# Designing a minibinder against a Flavobacteriaceae PadR regulator

The target is a PadR family transcriptional regulator from Flavobacteriaceae, possibly just one domain of the protein. The binding site is mostly helical, with hydrophobic side chains bordered by polar and charged ones, and takes in both ends of the chain and a short loop.

Target sequence: MQTKKEFLSGTLTTIILSLLKEQGKMYGYEICQLTKKRTNNEIVLTMGAIYPALHKLEKKGYICSSKAEFNGRMRKYYSLNPESSPEIKDQIESLLHFSNHLISILQPAINPNK

Starting binder: SKEINKLEEIIEMILSMIIKALRAIAKSIEKAKSGEDKGEVRRSLQFAFIILPALLKNLIKALKQLEEAKKKEAKKNH

The 78-residue binder meets the site with two helices. Each round applies substitutions to the incumbent, the best design so far, and is judged against it. Residues belong to the binder unless marked as the target's. All structures and binding effects here are computed, not measured, and may be mistaken.

## Round 1: I29M, S44W, K61T

With I29M, S44W and K61T, the modelled interaction gets much weaker. S44 in helix 2 hydrogen-bonds to the backbone of target R38, whereas the bulky W44 only rests against target R38 and N40. M29 gives up the isoleucine's contact with target I110, and T61 stays on target F7. Either loss could matter. The starting design remains the incumbent.

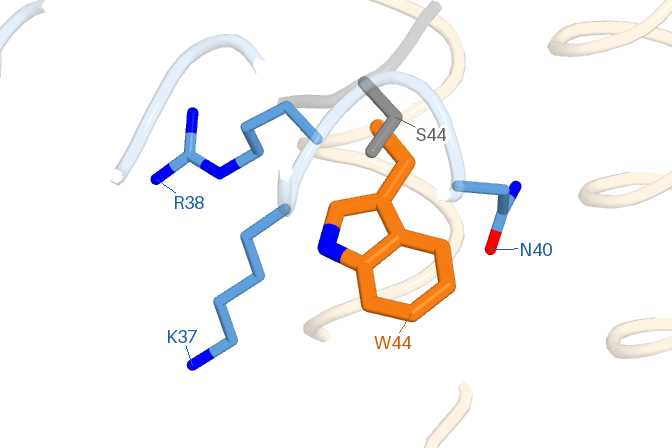
S44W beside target K37, R38 and N40, with the old side chain gray, the new one orange and target residues blue. Throughout, dashed lines are the polar contacts of just the one model drawn; some don't hold up in repeat predictions, and the text doesn't count them.

## Round 2: K6N, K33R, R42H

K6N, K33R and R42H come out ahead in the prediction. In helix 1, N6 keeps the contact with target M1 and adds a hydrogen bond to the backbone of target Q2. Where K33 only grazes target I110, R33 bonds to the backbone of target A109. H42, like the arginine, bonds to target N100 and lies against target I103. The new bonds may secure both ends of the site, and all three substitutions carry forward.

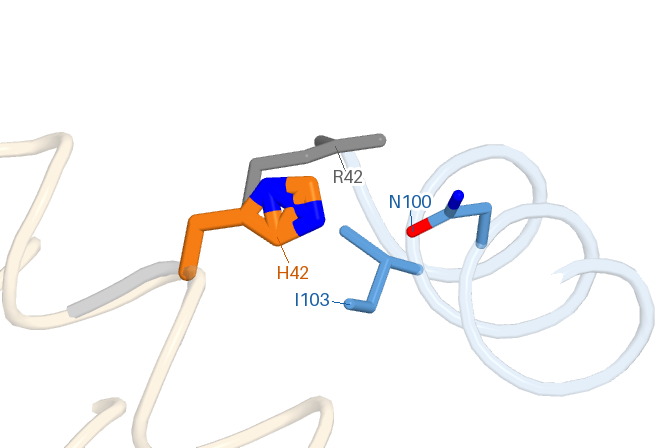
R42H with target N100 and I103.

## Round 3: L45I, I51G, P53Y

The combination of L45I, I51G and P53Y is computed to be unfavorable. I45 keeps its contact with target I103, and Y53 with target L95. G51, lacking a side chain, loses most of the isoleucine's contact with target I15. That gap and glycine's poor helix propensity are plausible causes, and the set is dropped.

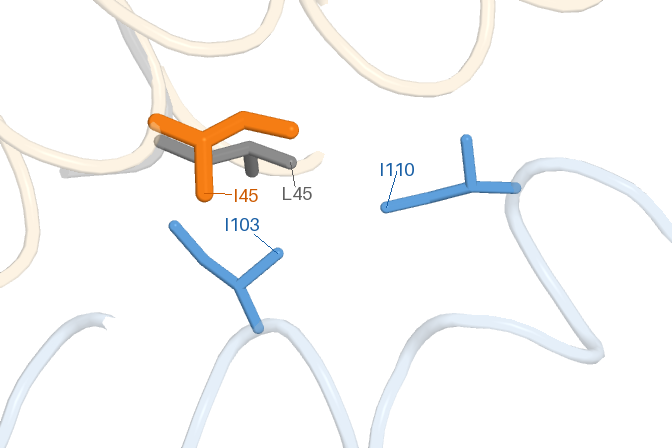
L45I with target I103 and I110.

## Round 4: K2E, A54L

K2E and A54L leave the modelled interaction about the same. E2 gains contact with target M1, and the larger L54 reaches target T14 as well as T11. However, L7 slips off target F7 and L55 off target T11, so gains and losses may cancel. The incumbent stands.

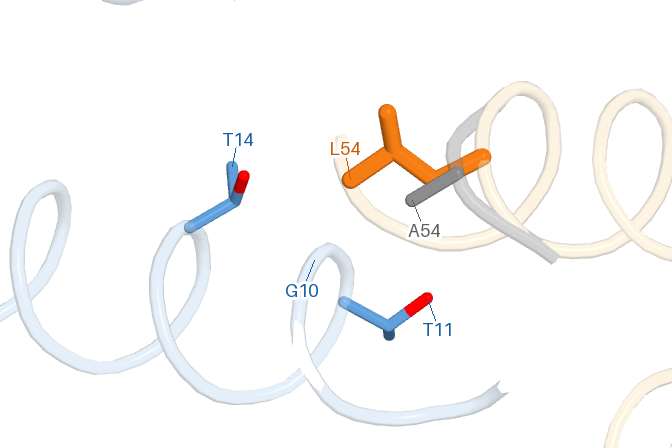
A54L with target G10, T11 and T14.

## Round 5: E9I, S28P, N58L

Together, E9I, S28P and N58L are predicted to be severely damaging, and no reliable bound arrangement emerges. In the incumbent, E9 merely brushes target K4, S28 hydrogen-bonds to target N40, and N58 bonds to target T11 and the backbone of target F7. The replacement side chains cannot make those bonds, and proline may distort helix 1. None is kept.

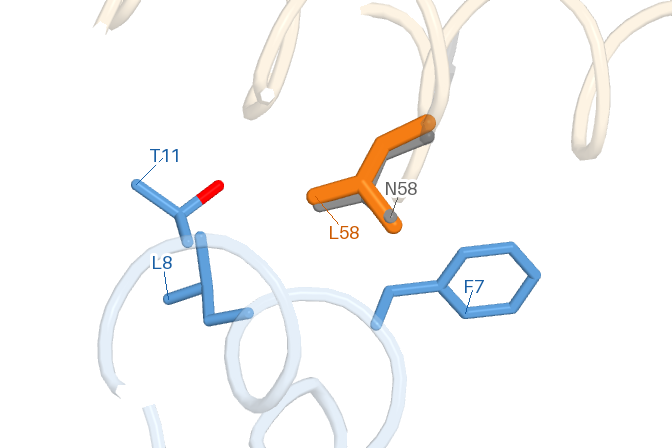
N58L with target F7, L8 and T11.

## Round 6: K27L, A32N

The modelled interaction gets weaker with K27L and A32N. K27 forms a salt bridge with target E42 and a hydrogen bond to the backbone of target N40. Leucine retains only a packing contact with target N40, while N32 stays at the fringe near target I110. This polar loop probably suits lysine better, although H42 also loses its bond to target N100. Both substitutions are discarded.

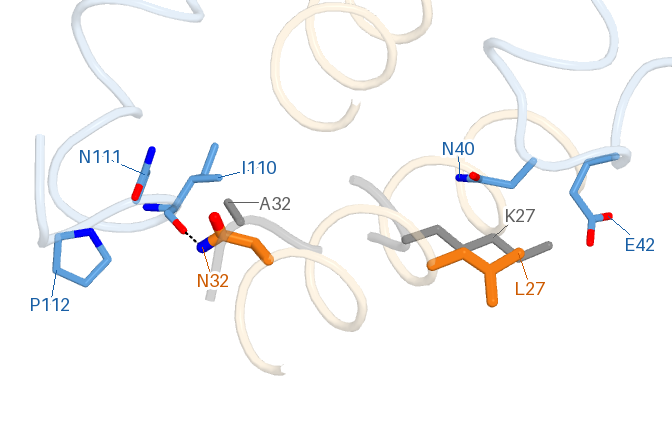
K27L and A32N with target N40, E42, I110, N111 and P112.

## Round 7: L7I, A24Q, R33P

L7I, A24Q and R33P fall far behind in the prediction and are dropped. The variant's placement is too uncertain to read contacts from. In the incumbent, L7 touches target F7, and the small A24 nestles against target T39 and E42, where glutamine may not fit. Proline at 33 cannot replace the arginine's bond to target A109 and may also break the helix.

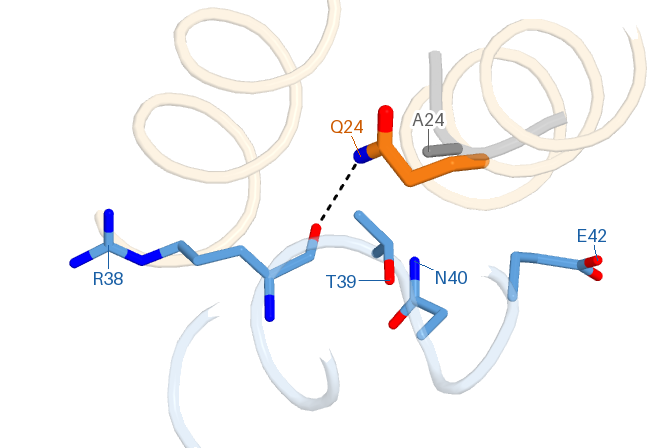
A24Q with target R38, T39, N40 and E42.

## Round 8: E3K, N6V, L55I

E3K, N6V and L55I are predicted to be tolerated, with no clear gain. K3 moves closer to target M1, and I55 takes over the leucine's contact with target T11. V6 still touches target M1 but cannot bond to target Q2, suggesting that this bond is dispensable or compensated here. The incumbent is unchanged.

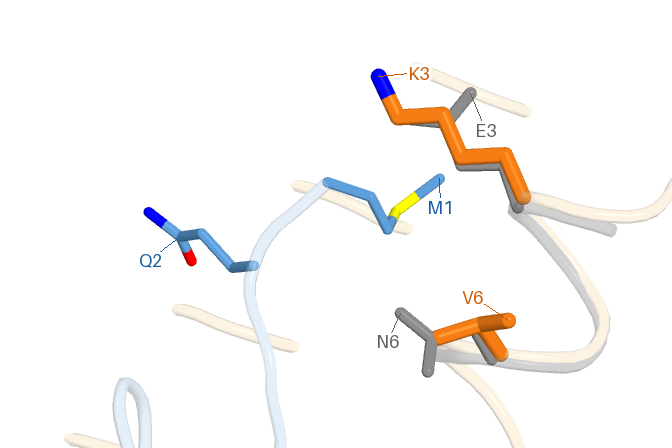
N6V and E3K with target M1 and Q2.

## Round 9: E9F, I10A, F47P

The set E9F, I10A and F47P is computed to be highly unfavorable, and the model cannot settle on a binding pose. E9 is peripheral, but I10 lies against target T3, K4 and F7, and F47 fits among target I15, L19, T35, R38 and T39. Shrinking both probably strips away important packing, and proline may kink helix 2. Nothing carries forward.

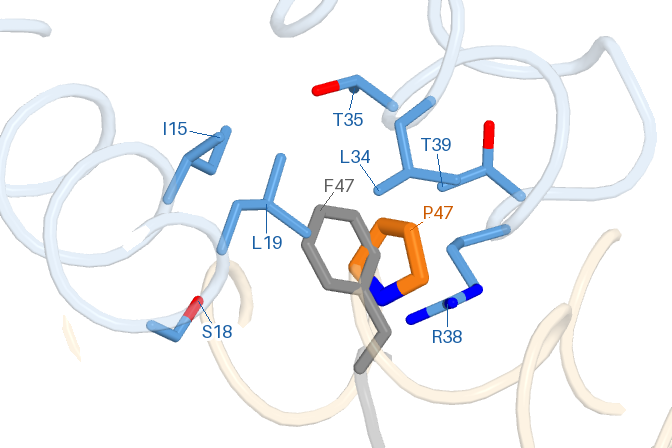
F47P, laid onto the earlier design's pose, with target I15, S18, L19, L34, T35, R38 and T39.

## Round 10: H42R, A54S

H42R and A54S make little difference to the prediction. Arginine meets target N100 and I103 just as histidine does, hinting that round 2's gain comes from the other positions. S54 adds a hydrogen bond to target T11, while E40 loses a salt bridge with target K37. The incumbent stays.

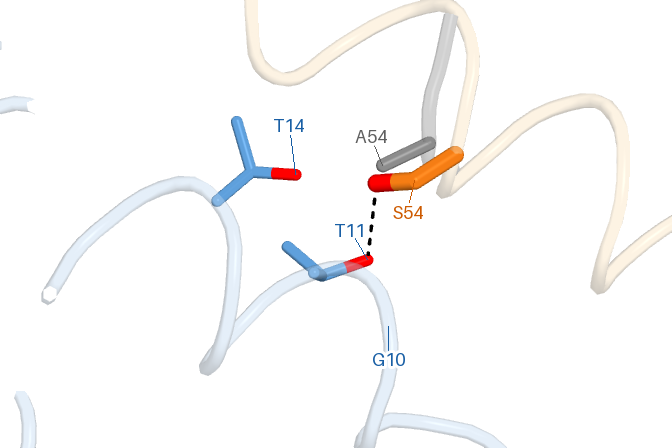
A54S with target G10, T11 and T14.

## Round 11: I11V, P53F

With I11V and P53F, the modelled interaction gets stronger. Position 11 has no lasting target contact in either form. P53 touches target L95, whereas F53 reaches target F98, and I29, I51 and A54 gain contacts with target I110, I43 and T14, respectively. Aromatic packing and a more regular helix 2 could both help. Round 3's tyrosine would also relieve the helix, but it comes with I51G, which may mask any benefit. This variant becomes the incumbent.

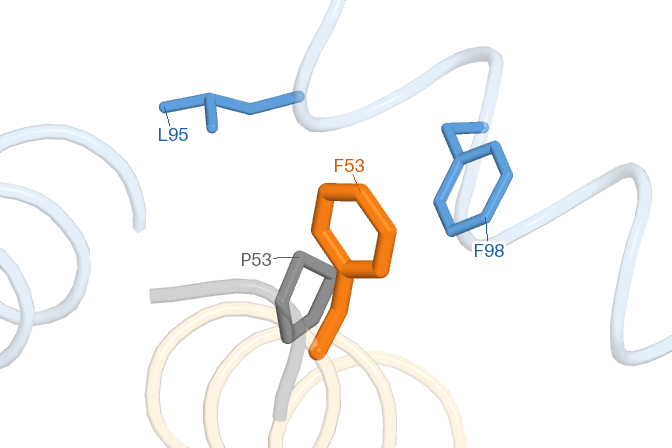
P53F with target L95 and F98.

## Round 12: K2E, S16D, H42R

K2E, S16D and H42R come out level with the incumbent in the prediction and are not adopted. E2 sits closer to target M1 than the lysine does, position 16 stays clear of the target, and R42 again preserves the contacts with target N100 and I103.

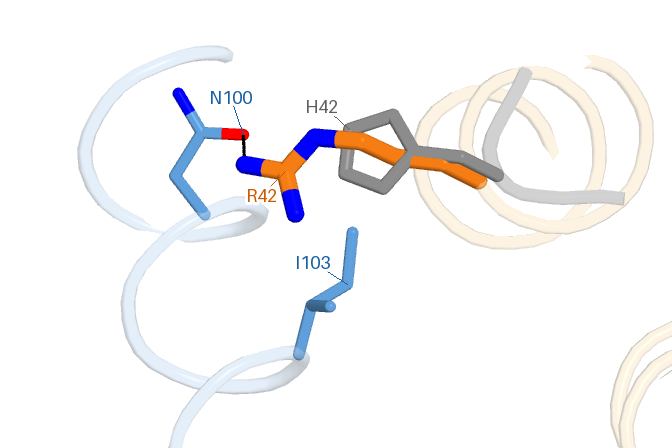
H42R with target N100 and I103.

## Round 13: A21Y, F49S

A21Y and F49S are predicted to be very damaging, leaving no trustworthy pose. F49 covers target L102, I103 and L106, a hydrophobic patch that small, polar serine is poorly suited to fill. A21 just skims target I43, and tyrosine may crowd that spot. Either could be responsible, and neither is kept.

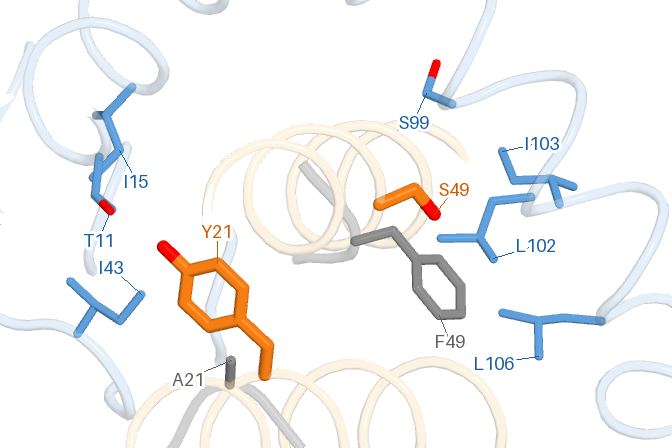
F49S and A21Y with target T11, I15, I43, S99, L102, I103 and L106.

## Round 14: K20E, F49V, I51L

K20E, F49V and I51L make the modelled interaction far weaker. V49 touches target S99 and L102 but falls short of target I103 and L106. K20 lies against target E42, while E20 shifts to target I43, perhaps repelled by the like charge. L51 keeps its contacts with target I15 and I43, but S44 loses its bond to target R38. The incumbent holds.

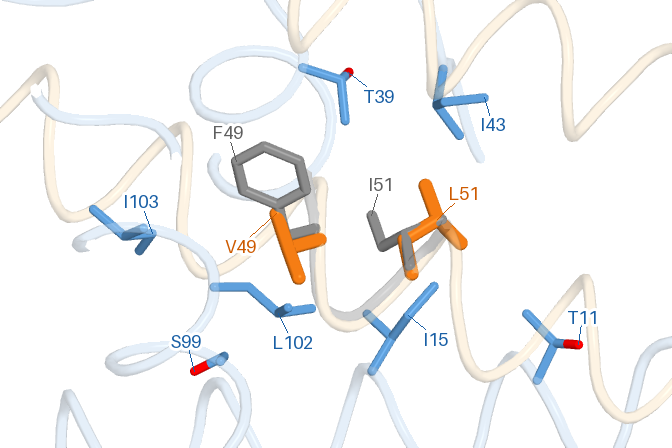
I51L and F49V with target T11, I15, T39, I43, S99, L102 and I103.

## Round 15: I19A, A48S, F49L

I19A, A48S and F49L are predicted to be advantageous. L49 gives up target L106 but, unlike valine, holds both target L102 and I103, so it may be long enough for this patch. S48 comes into light contact with target R38 and T39, and position 19 remains off the interface. Elsewhere, R23 gains a salt bridge with target E42, and R33 a bond to the backbone of target I110. No single substitution can be credited, and all three join the incumbent.

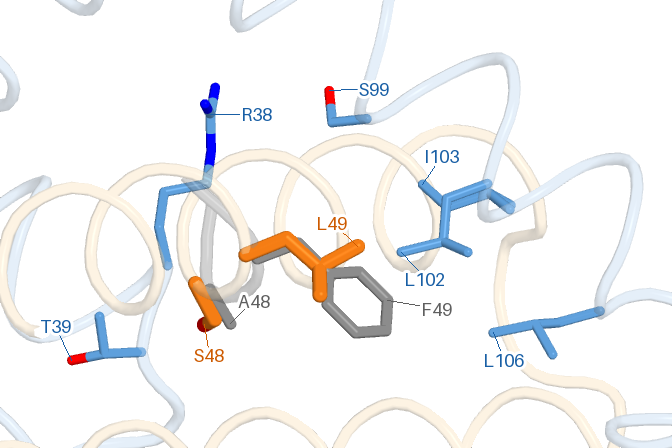
F49L and A48S with target R38, T39, S99, L102, I103 and L106.

## Round 16: K20L, F47Y, Q65N

K20L, F47Y and Q65N come out far behind in the prediction. Y47's hydroxyl allows a hydrogen bond to target T35, but the ring loses target I15, suggesting a poorer fit in the pocket. L20 largely withdraws from target E42, and S44 loses its bond to target R38. Position 65 stays marginal, near target Q2. The set is dropped.

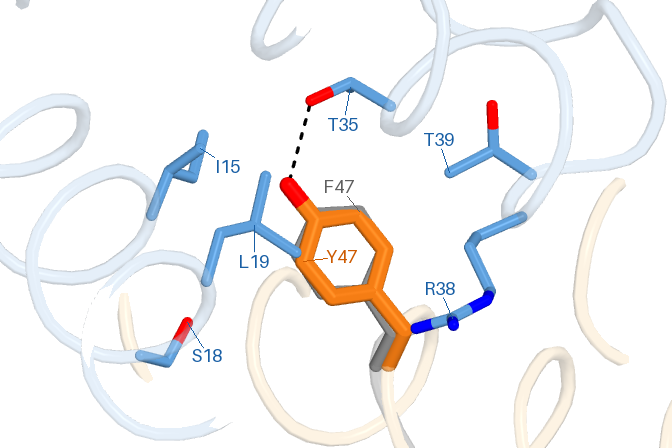
F47Y with target I15, S18, L19, T35, R38 and T39.

## Round 17: L7Q, R23L, A54Y

The modelled interaction weakens under L7Q, R23L and A54Y. Polar Q7 loses the leucine's contact with target F7, and L23 cannot keep the salt bridge with target E42. Y54 spreads beyond target T11 to G10 and T14, but N6 leaves target M1 and Q2, and I10 leaves target F7. The losses apparently outweigh the added surface, and the incumbent remains.

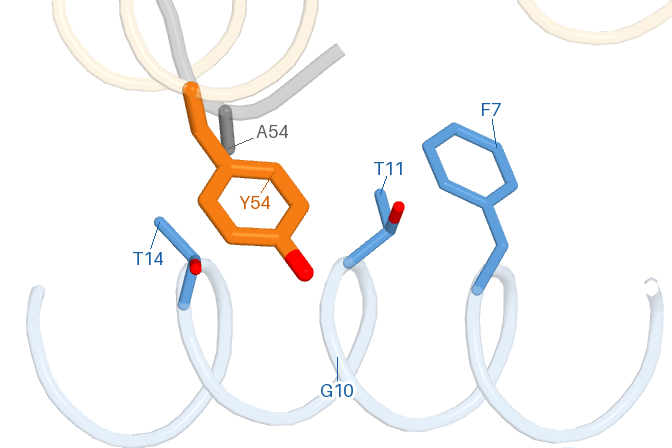
A54Y with target F7, G10, T11 and T14.

## Round 18: K38R, N58Q

K38R and N58Q are computed to be roughly neutral. The binder's R38 avoids the lysine's close approach to the like-charged target K114. The longer Q58 rests on target F7 but loses the asparagine's bonds to target F7 and T11. These effects may offset each other, and neither substitution is adopted.

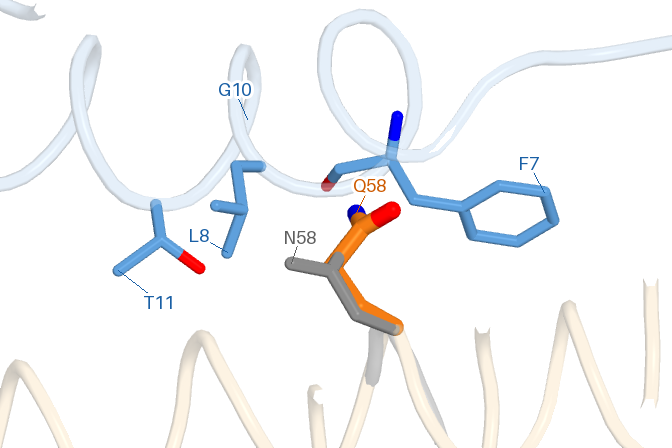
N58Q with target F7, L8, G10 and T11.

## The final design

The best design comes from round 15 and carries K6N, I11V, I19A, K33R, R42H, A48S, F49L and P53F. Its modelled interaction is much stronger than the starting design's, and its interface is predicted with confidence.

Final binder: SKEINNLEEIVEMILSMIAKALRAIAKSIEKARSGEDKGEVHRSLQFSLIILFALLKNLIKALKQLEEAKKKEAKKNH

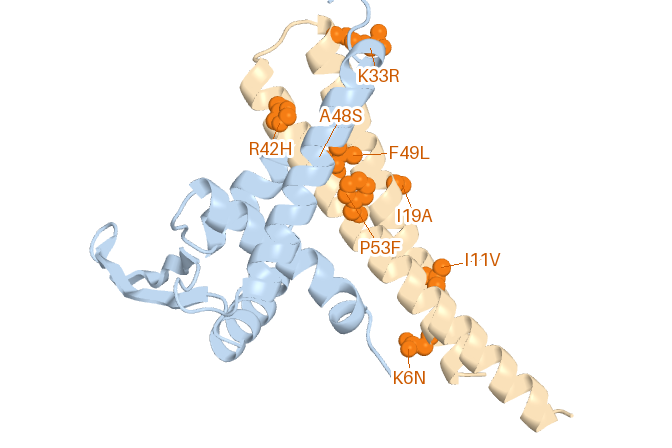
The final complex, with the target pale blue, the binder pale orange and side chains that differ from the start as orange spheres.

## What this target wants from a binder

The predictions favor a hydrophobic face on helix 2. F47 fills the pocket around target I15 and L19, with I50 and I51 alongside. Position 49 suits leucine or phenylalanine against target L102 and I103, and F53 meets target L95 and F98. On helix 1, L7, I10, M13 and M17 cover the stretch around target F7 and L8.

Around this core, the favored designs place positive side chains at 20, 23 and 27 near target E42, and a small residue at 24. S28 and K31 hydrogen-bond to target N40, S44 to the backbone of target R38, and R33 to the backbone of target A109 and I110. Histidine or arginine at 42 works with Q46 to engage target N100. Positions 2, 3, 6 and 55 appear forgiving, and 54 accepts alanine, serine or leucine.

The predictions argue against introducing proline or glycine into the helices, shrinking 49 to valine or serine, replacing F47, adding bulk at 21, 24 or 44, and removing the positive charges near target E42. Because these substitutions are only ever tested in combination, each warning is an inference.